Designing an antibody against glutaredoxin 2

The target is glutaredoxin 2 from Zetaproteobacteria: MSTTTPLLPHIQMMSRRDCCLCDDAGAVITAAAEQGWCTWESINVEQDKGLLLRYGMDVPVLVSEGEVLFKHRVTAEQLESALLEIADRGREAA

The starting antibody Fv, with heavy and light chains each numbered sequentially: VH: EVQLVESGGGLVQPGRSLRLSCAASGFTFSNYYMHWVRQAPGKGLEWVSGISDEGDYIGYADSVKGRFTISRDNAKNSLYLQMNSLRAEDTALYYCAKNDFSIENPGMGIDVWGQGTMVTVSS VL: DIQMTQSPSSVSASVGDRVTITCRATQGISYFLAWYQQKPGKAPKLLIYAADDLQSGVPSRFSGSGSGTDFTLTISSLQPEDFATYYCQQQYNFPWTFGGGTKVEIK

All structures and binding effects described here come from computation, not from measurement.

1. What happens with N to D at position 99 of the heavy chain, in CDR-H3? Prediction: the variant is expected to be a stronger binder than the starting design. N99 only grazes target M57, whereas D99 packs against it. The closer fit may help, though it does not explain why a charged side chain suits this spot. This variant becomes the current lead.

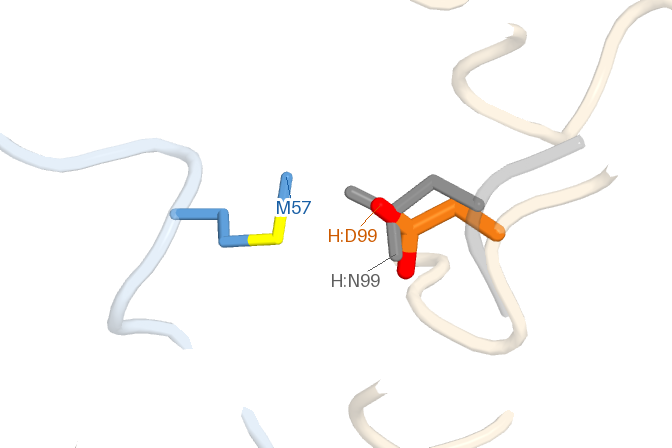
Heavy N to D at position 99 beside target M57, with the old side chain in gray, the new one in orange and target residues in blue. These views use one predicted model apiece and draw its polar contacts as dashes; some don't hold up in repeat predictions, and the text doesn't count them.

2. How does Y to N at position 49 of the light chain, a framework site, affect binding? Prediction: a weaker binder is expected. The ring of Y49 rests against target L53, which the small, polar N49 hardly reaches. That exposed leucine probably benefits from a broad, hydrophobic cover, and Y49 stays.

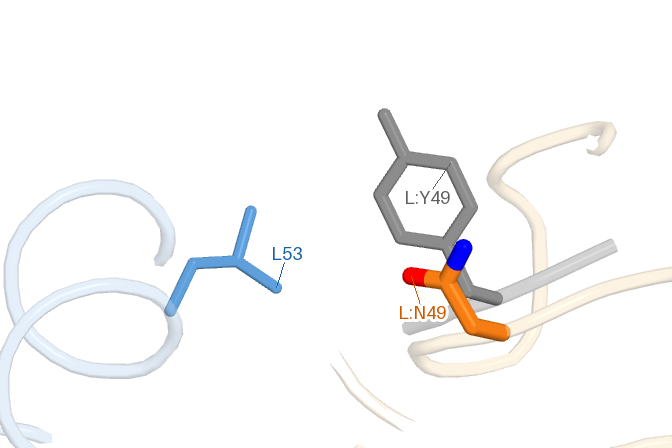
Light Y to N at position 49, with target L53.

3. What about Y to N at position 31 of the light chain, in CDR-L1? Prediction: this variant is expected to be a far weaker binder, and it is dropped. Y31 lies against target K49, whose long hydrocarbon stem can pack with a ring. With N31 the complex cannot be modelled reliably, so lost packing is only a possible explanation.

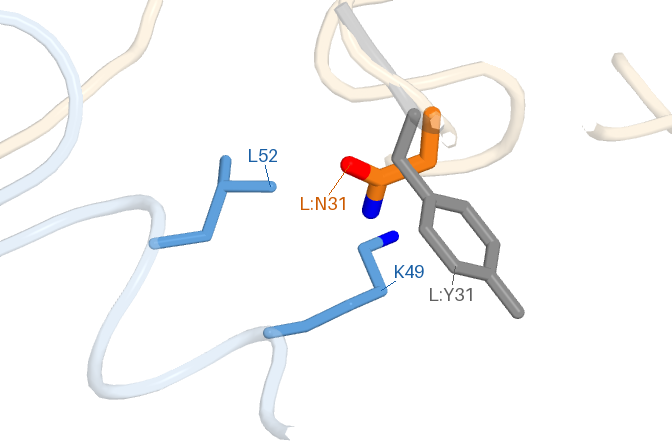
Light Y to N at position 31, overlaid on the current lead's pose, with target K49 and L52.

4. Does S to A at position 52 of the heavy chain, in CDR-H2, make a difference? Prediction: the variant is expected to bind about as well as the current lead. Both small side chains only brush target H72, suggesting that the serine hydroxyl contributes little. S52 is kept.

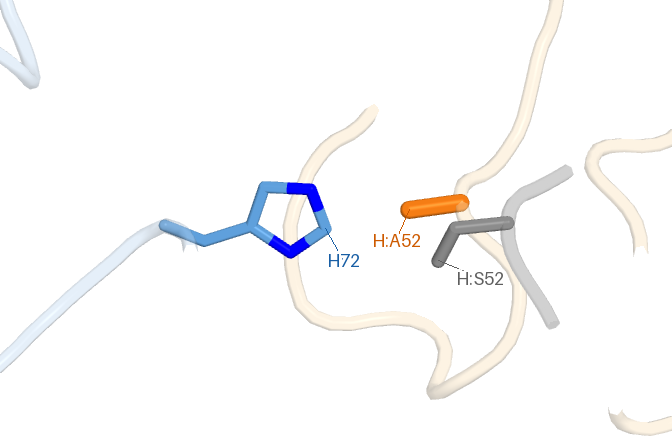
Heavy S to A at position 52, with target H72.

5. What follows from Y to E at position 92 of the light chain, in CDR-L3? Prediction: the result is expected to be a weaker binder. Y92 packs against target R16 and E46, hydrogen-bonds to E46, and forms a backbone hydrogen bond with R16. E92 keeps the backbone bond and gains a salt bridge to R16, but it puts a negative charge near E46. Light Y31 also picks up packing on target L52. Repulsion and the loss of the ring probably outweigh these gains, and the substitution is discarded.

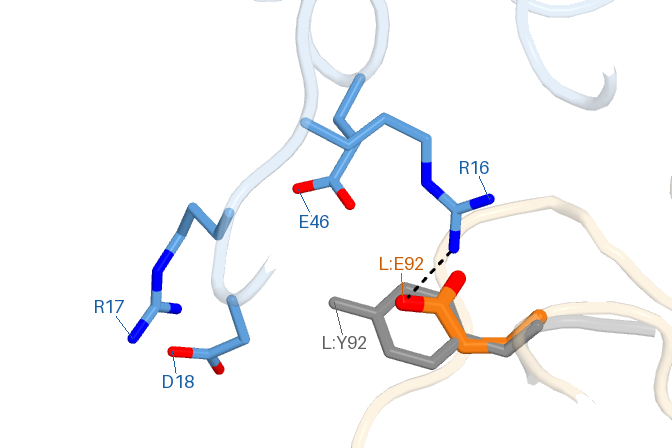
Light Y to E at position 92, with target R16, R17, D18 and E46.

6. How does Y to I at position 31 of the light chain fare? Prediction: an equally strong binder is expected, more or less. I31 maintains the packing on target K49 and also reaches L52. Nearby, light Y92 gains a hydrogen bond to target D18, while light F32 loses contact with target G56. Together with trial 3, this suggests that the position needs hydrophobic bulk, aromatic or not. The current lead keeps Y31.

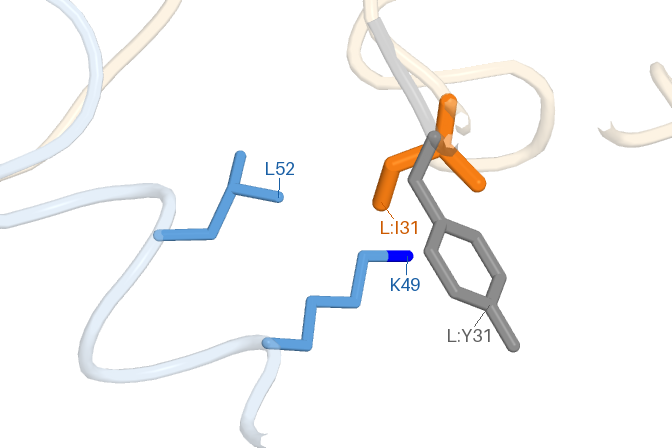
Light Y to I at position 31, with target K49 and L52.

7. What does D to S at position 99 of the heavy chain do? Prediction: it is expected to give a weaker binder. D99 packs on target M57, while the shorter S99 makes only glancing contact, as the original asparagine did. The comparison again points to the fit against M57, although charge may also matter. D99 stays.

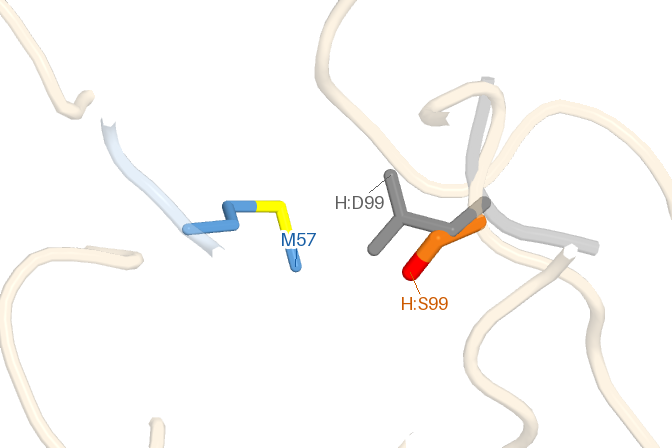
Heavy D to S at position 99, with target M57.

8. What is the effect of D to K at position 53 of the light chain, in CDR-L2? Prediction: a much weaker binder is expected. Light D53 forms a salt bridge with target K49. The variant yields no trustworthy bound structure, but replacing an attraction with two neighboring positive charges is a plausible cause. The aspartate is retained.

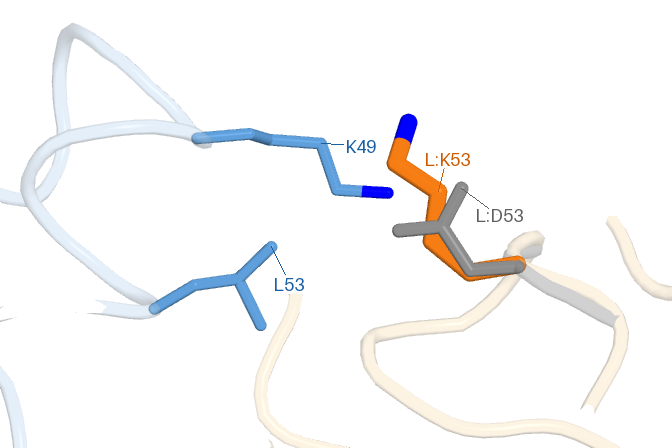
Light D to K at position 53, overlaid on the current lead's pose, with target K49 and L53.

9. How does the design respond to M to D at position 108 of the heavy chain, in CDR-H3? Prediction: it is expected to become a weaker binder. M108 packs against target L53, whereas D108 scarcely meets L53 or M57. Light A50 gains packing on L53, apparently without making up the loss. A short, charged side chain is probably a poor match for this hydrophobic patch, and M108 remains.

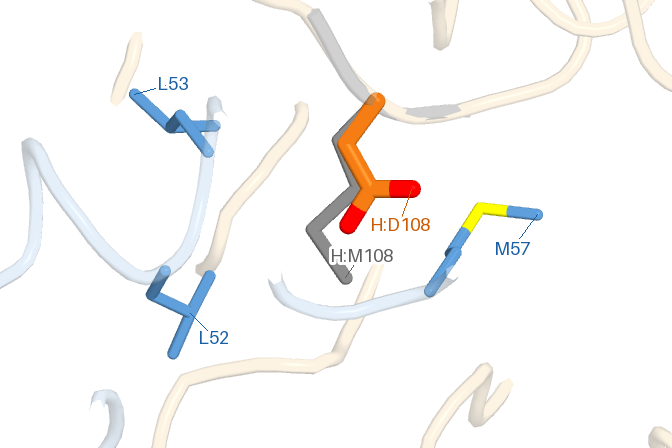
Heavy M to D at position 108, with target L52, L53 and M57.

10. What comes of Y to L at position 92 of the light chain? Prediction: this variant is expected to be a weaker binder. L92 preserves the backbone hydrogen bond and packing with target R16, but gives up the tyrosine's packing and hydrogen bond with E46. Heavy I103 also loses its contact with target Y55. Engaging R16 alone seems insufficient, and leucine is not adopted.

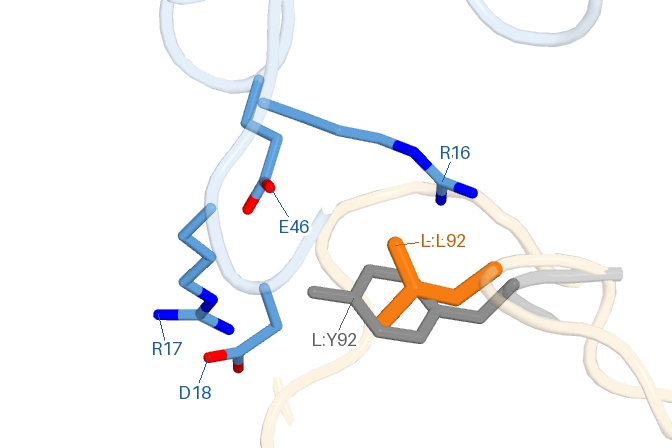
Light Y to L at position 92, with target R16, R17, D18 and E46.

11. And what of Y to R at position 92 of the light chain? Prediction: this variant is expected to be a stronger binder. R92 replaces the tyrosine's hydrogen bond to target E46 with a salt bridge, keeps the backbone bond with R16, and hydrogen-bonds to the backbone of R17. Light F32 now packs on E46 as well. The new positive charge sits close to target R16, but pairing with E46 appears to be worth that cost. The current lead now carries heavy D99 and light R92.

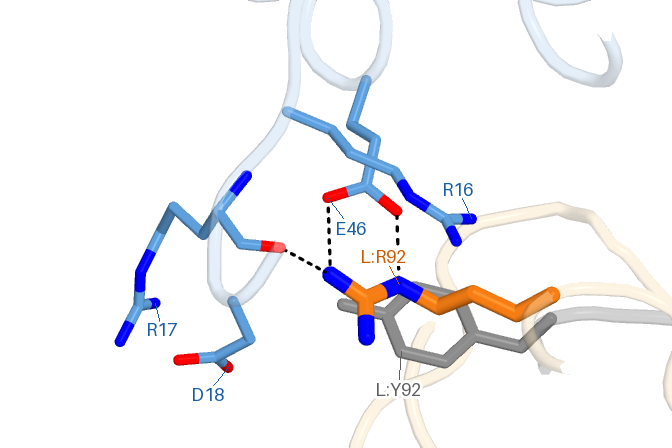
Light Y to R at position 92, with target R16, R17, D18 and E46.

12. Where does D to Y at position 53 of the heavy chain, in CDR-H2, take the design? Prediction: a binder of similar strength is expected. Heavy D53 has a salt bridge to target K71, while the tyrosine packs on and hydrogen-bonds to target D58. Elsewhere, heavy D99 packs on target M57 and heavy G107 gains a backbone hydrogen bond with target L53, but heavy D56 and I103 lose their contacts with target H72 and Y55, respectively. These exchanges seem to cancel, and the aspartate stays.

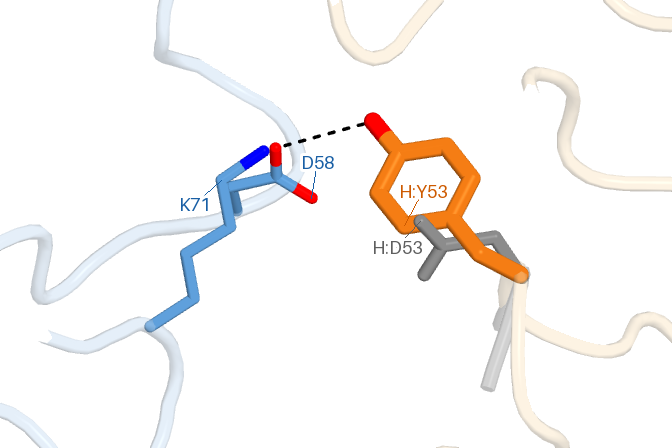
Heavy D to Y at position 53, with target D58 and K71.

13. What happens with R to Q at position 92 of the light chain? Prediction: the variant is expected to be a weaker binder than the current lead. Q92 keeps the backbone bond with target R16, but offers E46 a neutral hydrogen bond in place of the salt bridge and loses the bond to the R17 backbone. Light F32 no longer packs on target E46, and heavy D56 loses its hydrogen bond to target H72. Arginine's charge and reach both appear useful, so it is kept.

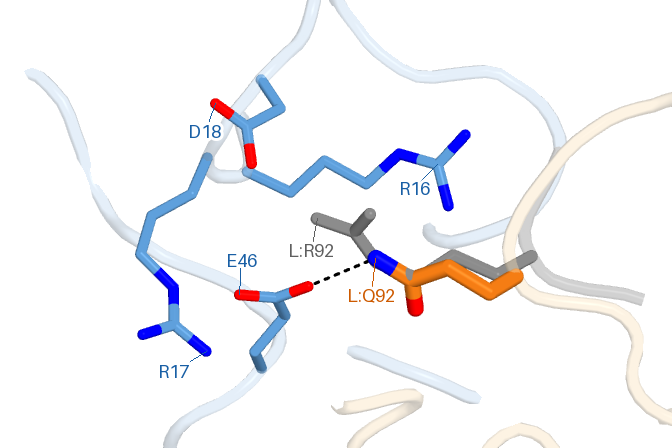
Light R to Q at position 92, with target R16, R17, D18 and E46.

14. How does D to W at position 52 of the light chain, in CDR-L2, turn out? Prediction: a weaker binder is expected. Light D52 forms a salt bridge with target K49. W52 packs against that lysine instead, and light Y31 loses its own packing there. The large ring probably competes with Y31 while removing a useful charge pair, and it is not carried forward.

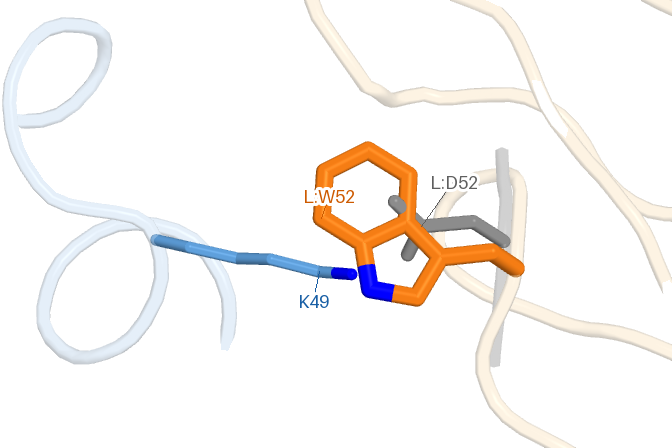
Light D to W at position 52, with target K49.

15. Does Y to N at position 57 of the heavy chain, in CDR-H2, alter binding? Prediction: the variant is expected to be neither a stronger nor a weaker binder to any clear degree. Heavy Y57 packs on target L21 and H72. The asparagine keeps only the H72 contact, and heavy D56 gains packing on that histidine. Contact with L21 therefore looks dispensable, though the current lead retains the tyrosine.

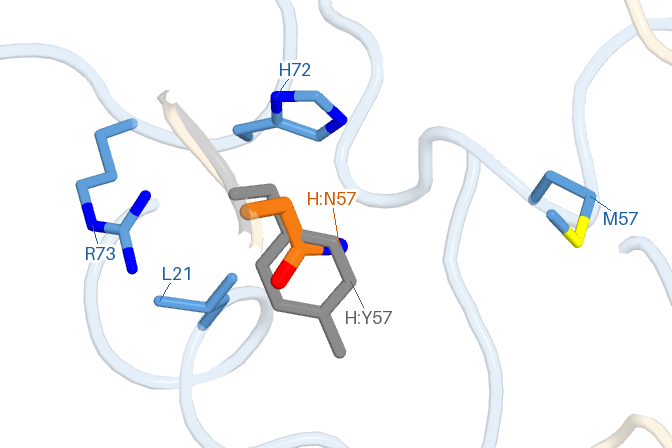
Heavy Y to N at position 57, with target L21, M57, H72 and R73.

16. What does I to N at position 103 of the heavy chain, in CDR-H3, bring? Prediction: it is expected to produce a stronger binder. I103 packs on target Y55, whereas N103 only skims target R54 and K71, so its own contacts do not explain the result. Heavy D99 packs on target M57 and heavy G107 gains a backbone hydrogen bond with target L53, while heavy D56 loses its bond to target H72. The loop may settle better, but similar shifts bring no predicted gain in trial 12. N103 joins the current lead.

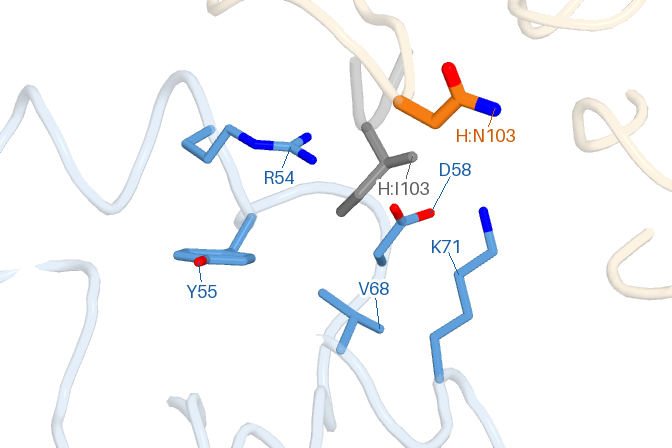
Heavy I to N at position 103, with target R54, Y55, D58, V68 and K71.

17. What results from Y to K at position 33 of the heavy chain, in CDR-H1? Prediction: this variant is expected to be a weaker binder. Y33 packs on target M57 and hydrogen-bonds to its backbone, as well as to D58 and H72. K33 keeps the packing and the H72 bond and forms a salt bridge with D58, but loses the bond to the M57 backbone. Heavy M108 and light F32 gain packing on M57 as heavy D99 loses it, and the bond between heavy G107 and target L53 disappears. The rigid tyrosine probably organizes this region better than a flexible lysine, and it stays.

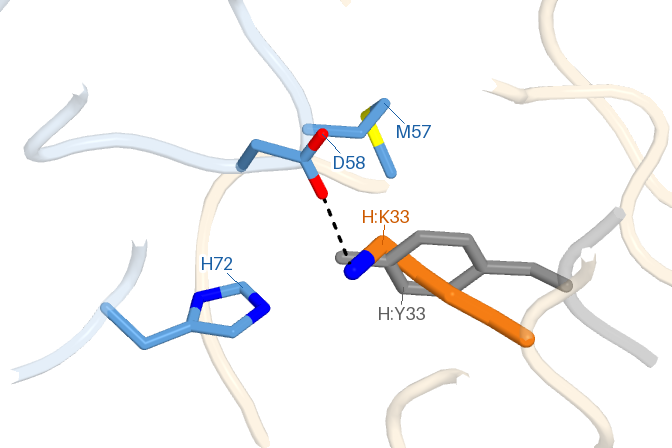
Heavy Y to K at position 33, with target M57, D58 and H72.

The best design is the one from trial 16, with N to D at heavy position 99, I to N at heavy position 103 and Y to R at light position 92. It is expected to be a far stronger binder than the starting design, although confidence in its modelled interface is only moderate.

Its sequence is: VH: EVQLVESGGGLVQPGRSLRLSCAASGFTFSNYYMHWVRQAPGKGLEWVSGISDEGDYIGYADSVKGRFTISRDNAKNSLYLQMNSLRAEDTALYYCAKDDFSNENPGMGIDVWGQGTMVTVSS VL: DIQMTQSPSSVSASVGDRVTITCRATQGISYFLAWYQQKPGKAPKLLIYAADDLQSGVPSRFSGSGSGTDFTLTISSLQPEDFATYYCQQQRNFPWTFGGGTKVEIK

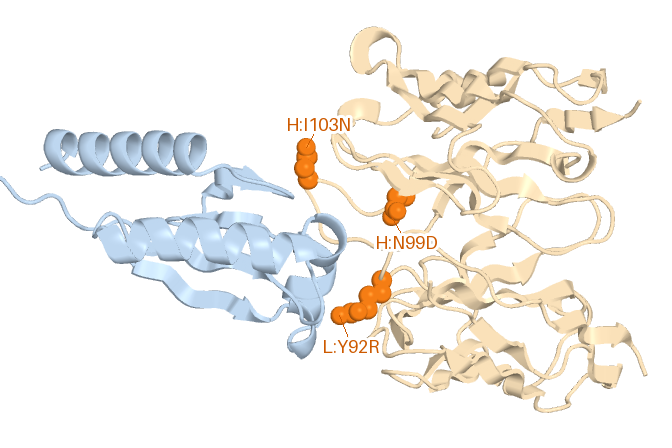
The whole final complex, with the target in pale blue, the binder in pale orange and the side chains that differ from the start as orange spheres.

The predictions favor a binder that covers the target's hydrophobic L52, L53 and M57 and pairs with the charges around them. Target L53 is best served by bulky, hydrophobic side chains such as light Y49 and heavy M108. Heavy F101 spans target L53 through D58 in the model, though no trial tests it. Near target M57, tyrosine is preferred at heavy position 33 and aspartate at heavy 99. Target K49 calls for acidic partners at light 52 and 53 and hydrophobic packing from tyrosine or isoleucine at light 31. Target E46 pairs best with arginine at light 92. Asparagine is favored over isoleucine at heavy 103, for reasons that remain unclear, while heavy 52, 53 and 57 tolerate the alternatives tried.

The predictions argue against small polar side chains at light 31, light 49 or heavy 108, a positive charge facing target K49, and a negative charge facing target E46. They also warn against giving up a well-placed tyrosine just to gain a salt bridge, since the exchange is favored with arginine at light 92 but not with glutamate there or with lysine at heavy 33.